# Shaping a nanobody against the copper chaperone CopZ

The target is bacterial CopZ: MTDVTLKVEGMSCGHCKAAVEKALKGLPGVATVAVDLAAKEVVVRFDGTVTGIDAIKSAIDDAGYDVVS

The starting nanobody is: EVQLVESGGGLVQAGGSLRLSCAASGFTVSSAFMTWYRQAPGKEREWVAAITRRGRINYADSVKGRFTISRDNSKNTVYLQMNSLKPEDTAVYYCNVQIWISSDDVEAYWGQGTQVTVSS

Residues are numbered sequentially along each chain, not by an antibody scheme.

The site spans two target helices and their neighbouring loops. The binder's CDR2 faces an acidic patch made of target D61, D62 and D66, while CDR3 lies along the helix carrying target A19, K22 and A23. CDR1 meets target S58 and A59, and the framework rests against target P28 and V50.

All structures and binding outcomes here are computed estimates, not measurements. Each trial makes one or more swaps in the template, meaning the best design so far, and is compared with it.

## CDR2 and CDR3 across the two helices

What happens when binder T52→S and R56→G shorten two CDR2 side chains?

The pair comes out level in the prediction, so the template stays. S52 keeps the hydrogen bond to target D61 but no longer rests on target S58. Glycine gives up R56's salt bridge to D61, while binder R54 gains contact with that aspartate. The bridge appears dispensable here, perhaps because other arginines still serve the patch.

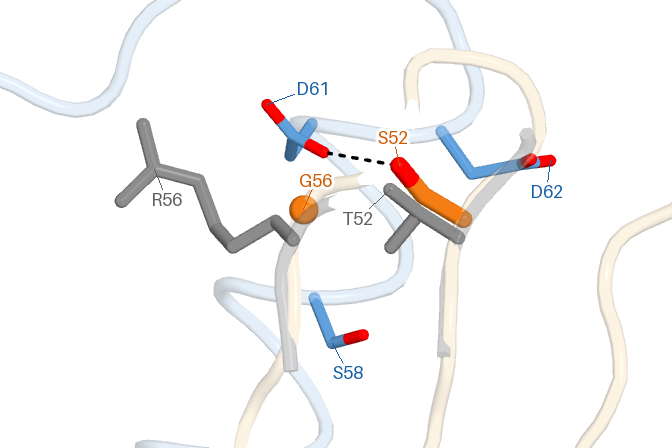
Binder T52→S and R56→G beside target S58, D61 and D62, with old side chains gray, new ones orange and target residues blue. In every panel, a dashed line is a polar contact in that particular model; some don't hold up in repeat predictions, and the text doesn't count them.

How does V106→D fare in CDR3?

It comes out far behind in the prediction and is dropped. Binder V106 lies against target K22, whereas the variant has no reliably modelled position on the target. An aspartate near a lysine might seem attractive, but valine can touch the lysine's hydrocarbon stem, and another acid after binder D104 and D105 may crowd the loop with negative charge.

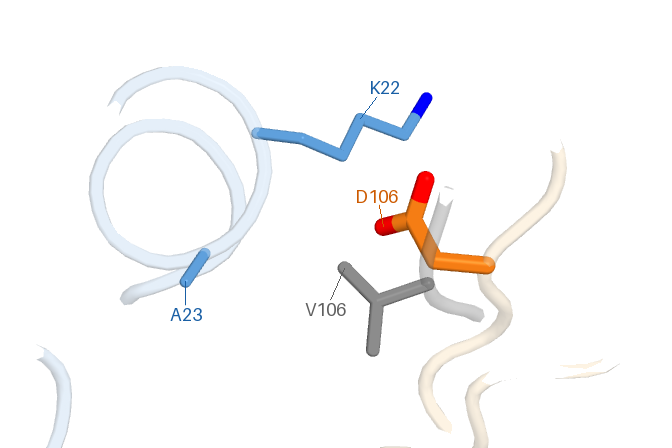
Binder V106→D, overlaid on the template's pose, near target K22 and A23.

What comes of pairing R53→K with D105→T?

The prediction puts this pair behind the template. Binder K53 keeps a backbone hydrogen bond to target D62 but loses arginine's salt bridge and its bond to that residue's backbone. T105 loses the salt bridge to target K22, and binder W100 no longer bonds to D62. Lysine's charge apparently cannot replace arginine's broad hydrogen-bonding tip, though either swap could account for the setback.

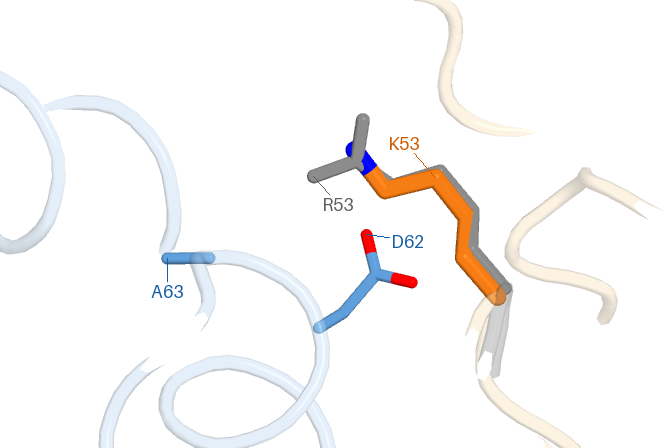
Binder R53→K beside target D62 and A63.

And if R53→S is combined with N58→H?

This design also comes out behind and is set aside. Binder S53 still hydrogen-bonds to target D62 but cannot form a salt bridge. H58 bonds to target D61 instead of S58 and leaves target D54, while binder T52 and W100 lose their bonds to the acidic patch. Both trials that replace R53 suggest it matters, but neither isolates it.

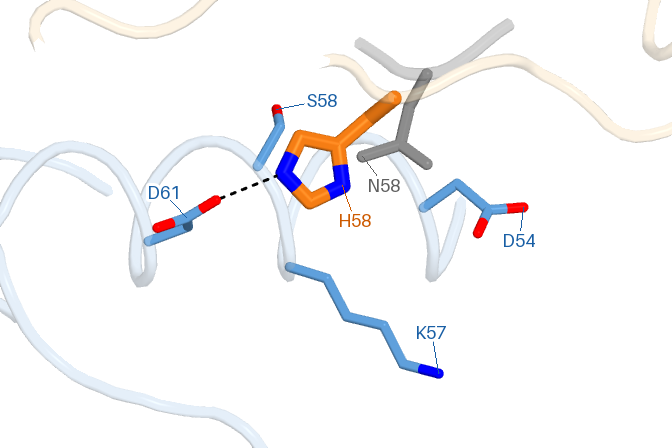
Binder N58→H among target D54, K57, S58 and D61.

Where does Q98→R, in CDR3, leave the design?

It finishes about even in the prediction, and the template keeps Q98. Glutamine only grazes target A23, G26 and L27. The longer arginine hydrogen-bonds to the backbone of A23 and G26 and leans on L27, yet these added contacts bring no clear advantage.

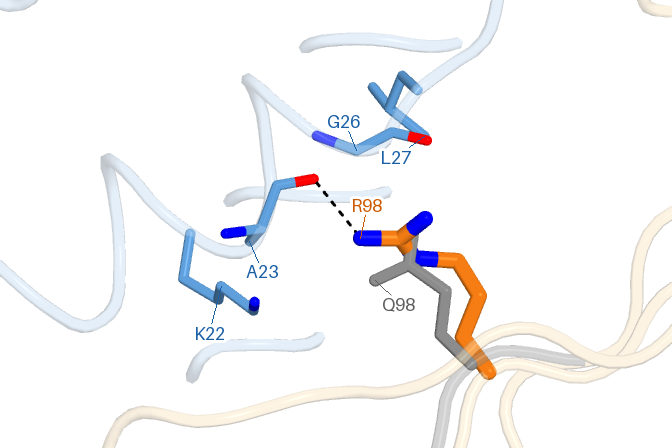
Binder Q98→R near target K22, A23, G26 and L27.

What do T52→H and D105→Q do together?

They leave the design far behind in the prediction, with no dependable placement on the target. In the template, binder T52 sits against target S58 and D62 and bonds to target D61, while D105 pairs with target K22. A histidine ring may be too bulky for threonine's place, and neutral glutamine cannot keep the salt bridge.

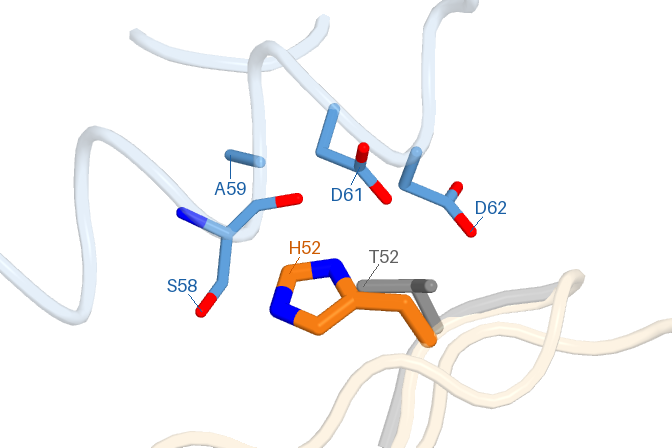
Binder T52→H, overlaid on the template's pose, near target S58, A59, D61 and D62.

What about T52→Y by itself?

Tyrosine comes out far behind as well. The prediction finds no convincing complex, so there are no new contacts to compare with threonine's fit against the helix. With serine tolerated and both ring-bearing variants far behind, the likely lesson is that binder position 52 has room only for a small side chain.

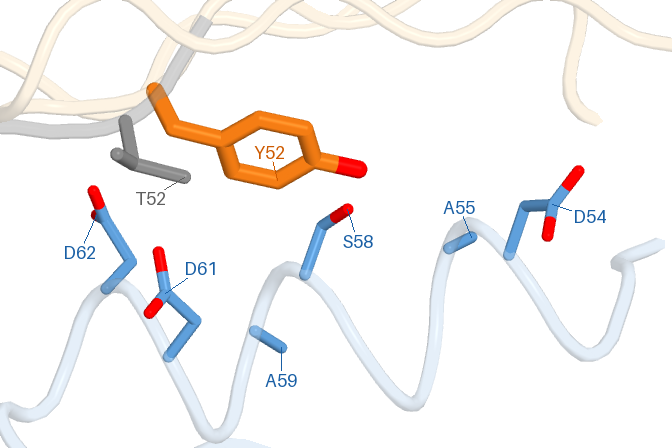
Binder T52→Y with target D54, A55, S58, A59, D61 and D62.

How does the design respond to R54→Q with V106→W?

It falls behind in the prediction, and neither swap is kept. Binder R54 forms salt bridges with target D61 and D66, whereas glutamine offers just a hydrogen bond to the backbone of target D62. W106 spreads beyond target K22 onto A23 and G26. Lost charge pairing may outweigh that wider contact, although the tryptophan could carry its own cost.

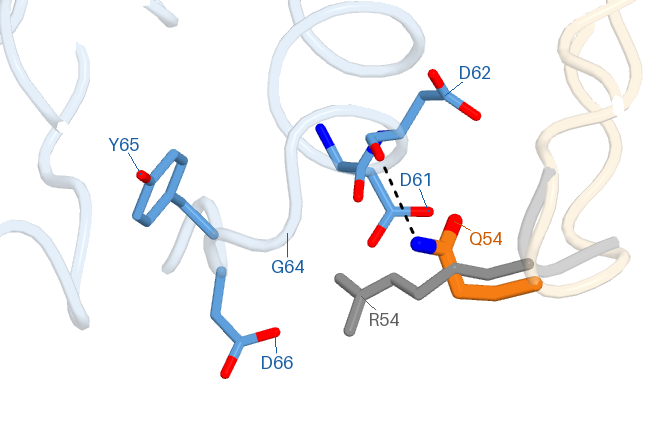
Binder R54→Q beside target D61, D62, G64, Y65 and D66.

What follows from Q98→L and W100→Y in CDR3?

The variant comes out behind the template. Binder L98, like glutamine, scarcely reaches the target. W100 covers target A19, A23 and A63 and bonds to D62, but tyrosine only brushes this surface. Alanines leave room for a broad ring, so the smaller aromatic is the likelier cause, though it is not tested alone.

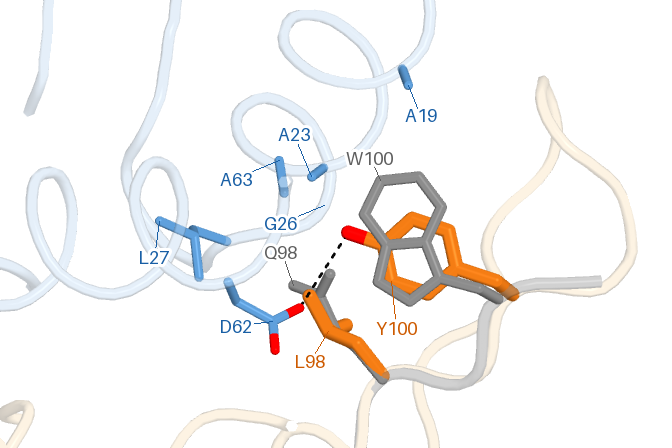
Binder W100→Y and Q98→L near target A19, A23, G26, L27, D62 and A63.

## CDR2 around target S58

What does N58→Y do in CDR2?

It comes out ahead in the prediction and becomes the new template. Binder N58 touches target D54 and hydrogen-bonds to target S58. Tyrosine instead lies across target K57, S58 and D61. Covering this stretch of helix with a flat ring seems worth more than asparagine's small polar contact.

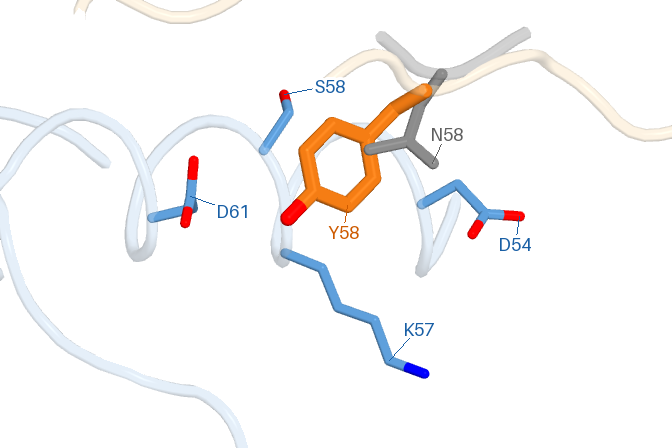
Binder N58→Y among target D54, K57, S58 and D61.

With Y58 in place, how does A50→N compare?

The two designs come out level, so A50 stays. Alanine hardly reaches target S58, while asparagine hydrogen-bonds to it. Nearby, binder Y58 gains a bond to target D61 as T52 loses its own, so the gains and losses may simply cancel.

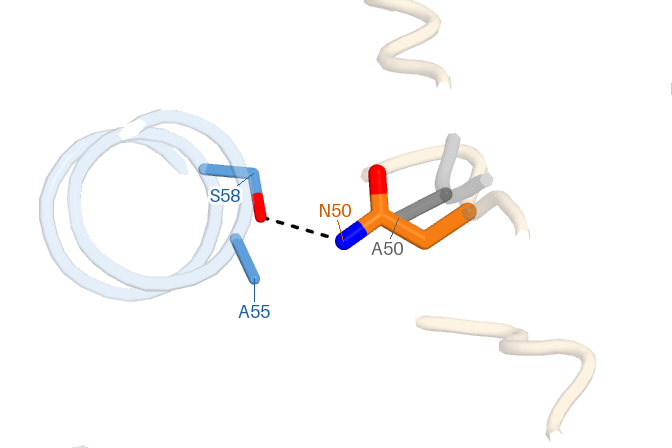
Binder A50→N beside target A55 and S58.

What if A50→M and R54→I bring larger nonpolar groups into CDR2?

The result is far behind in the prediction, and no trustworthy arrangement of the complex emerges. Isoleucine cannot reproduce binder R54's salt bridges to target D61 and D66, or its side-chain hydrogen bonding along that loop. Methionine may also crowd target S58 where alanine leaves space. The trial cannot separate these effects.

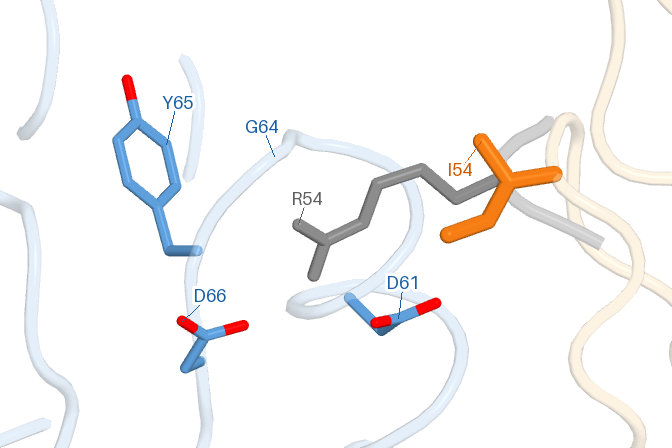
Binder R54→I, overlaid on the template's pose, near target D61, G64, Y65 and D66.

## The CDR3 edge and the helix faces

How does Q98→R fare alongside S103→F?

This pair comes out ahead in the prediction, and both swaps enter the template. Binder R98 rests on target A23 and bonds to its backbone, where glutamine makes only glancing contact. F103 settles against target H15, which serine hardly reaches. Since Q98→R alone is level on the starting design, the new ring is a plausible source of the gain, but the swaps may work together.

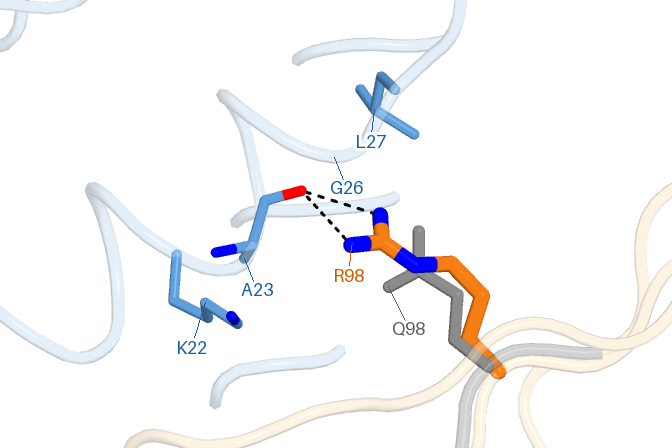
Binder Q98→R beside target K22, A23, G26 and L27.

What is the effect of F33→M in CDR1?

Methionine moves the design ahead in the prediction and is carried forward. It touches target S58, A59 and D62, just as phenylalanine does, so its own contacts do not explain the gain. A flexible side chain may let the binder settle differently: binder F103 now also reaches target C16, and D104 gains contact with target A19.

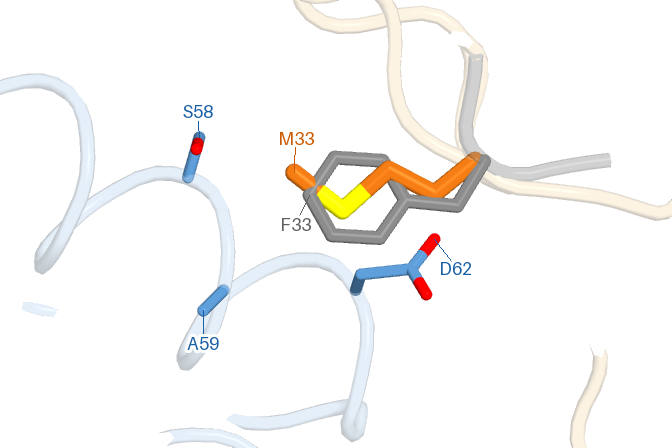
Binder F33→M against target S58, A59 and D62.

What happens when Y58→N and F103→S restore two starting residues?

The design comes out behind, so the template keeps both rings. Binder N58 regains its bond to target S58 but gives up tyrosine's spread along the helix, and S103 loses the close contact with target H15 and C16. Binder R56 also loses its salt bridges. This supports the two aromatics as a pair without showing how much each contributes.

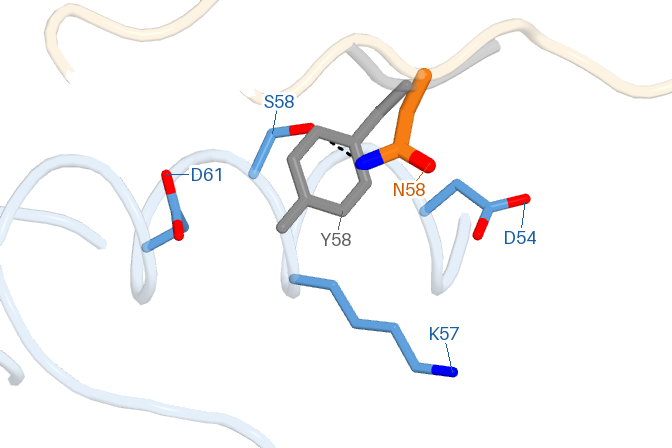
Binder Y58→N among target D54, K57, S58 and D61.

How does removing a CDR3 charge with D104→S turn out?

The prediction is essentially unchanged, and D104 remains. Serine rests on target A18 and A19 just as aspartate does. Those alanines offer no charge to pair with, which may be why the acid is replaceable.

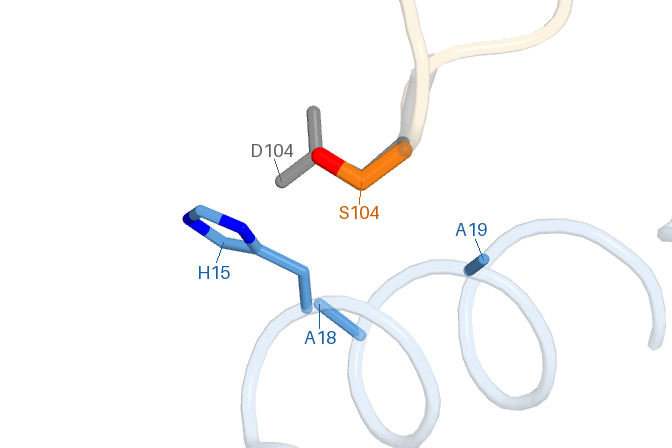
Binder D104→S near target H15, A18 and A19.

Where does V106→I place the design?

It comes out even with the template, which keeps valine. Both side chains lie against target K22, and binder R98 picks up a contact with target L27. A similar branched, nonpolar residue appears to do the same job.

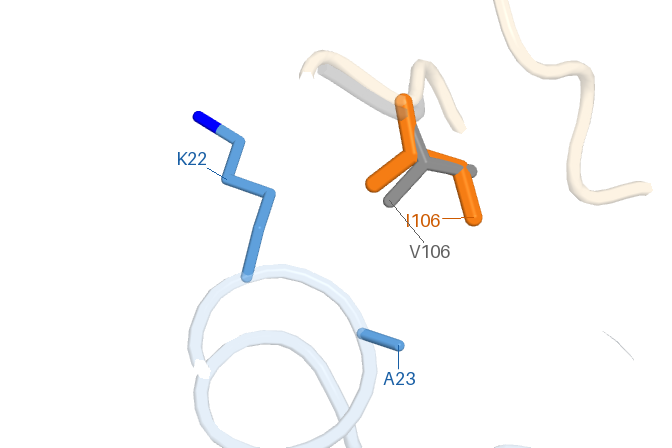
Binder V106→I beside target K22 and A23.

## The whole interface

The best design overall is: EVQLVESGGGLVQAGGSLRLSCAASGFTVSSAMMTWYRQAPGKEREWVAAITRRGRIYYADSVKGRFTISRDNSKNTVYLQMNSLKPEDTAVYYCNVRIWISFDDVEAYWGQGTQVTVSS

It carries F33→M, N58→Y, Q98→R and S103→F. In the prediction it comes out far ahead of the starting nanobody, with a confidently modelled interface.

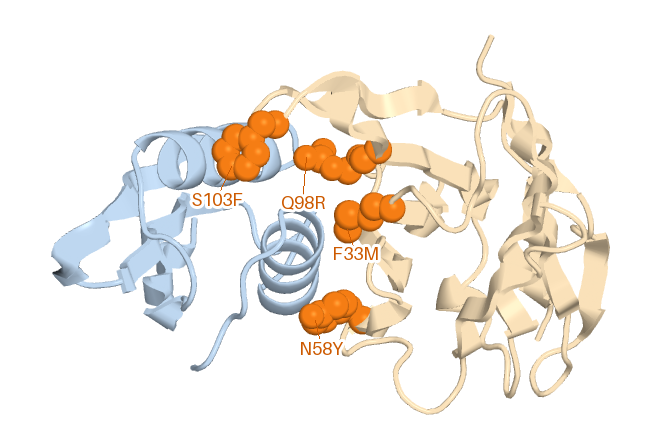
The final complex, with the target pale blue, the binder pale orange and the side chains that differ from the start as orange spheres.

At the target's acidic patch, the predictions favor arginines at binder positions 53 and 54, which combine salt bridges with bonds to the target backbone, though each is only replaced alongside another swap. Binder R56 seems less important. Along the adjoining helix, they favor a small hydroxyl-bearing residue at binder position 52, tyrosine at 58 and methionine at 33.

In CDR3, the favored combination places W100 over the target's alanines, F103 against target H15 and C16, and R98 by the backbone of target A23. Target K22 is met by binder D105 and by valine or isoleucine at 106, while position 104 accepts aspartate or serine. Framework contacts, including binder W47 with target V50, persist but are untested.

The predictions argue against a bulky ring at binder position 52 and an acid at 106. Less directly, they warn against shrinking W100, or putting larger nonpolar groups at 50 and 54, where CDR2 faces a polar, acidic surface.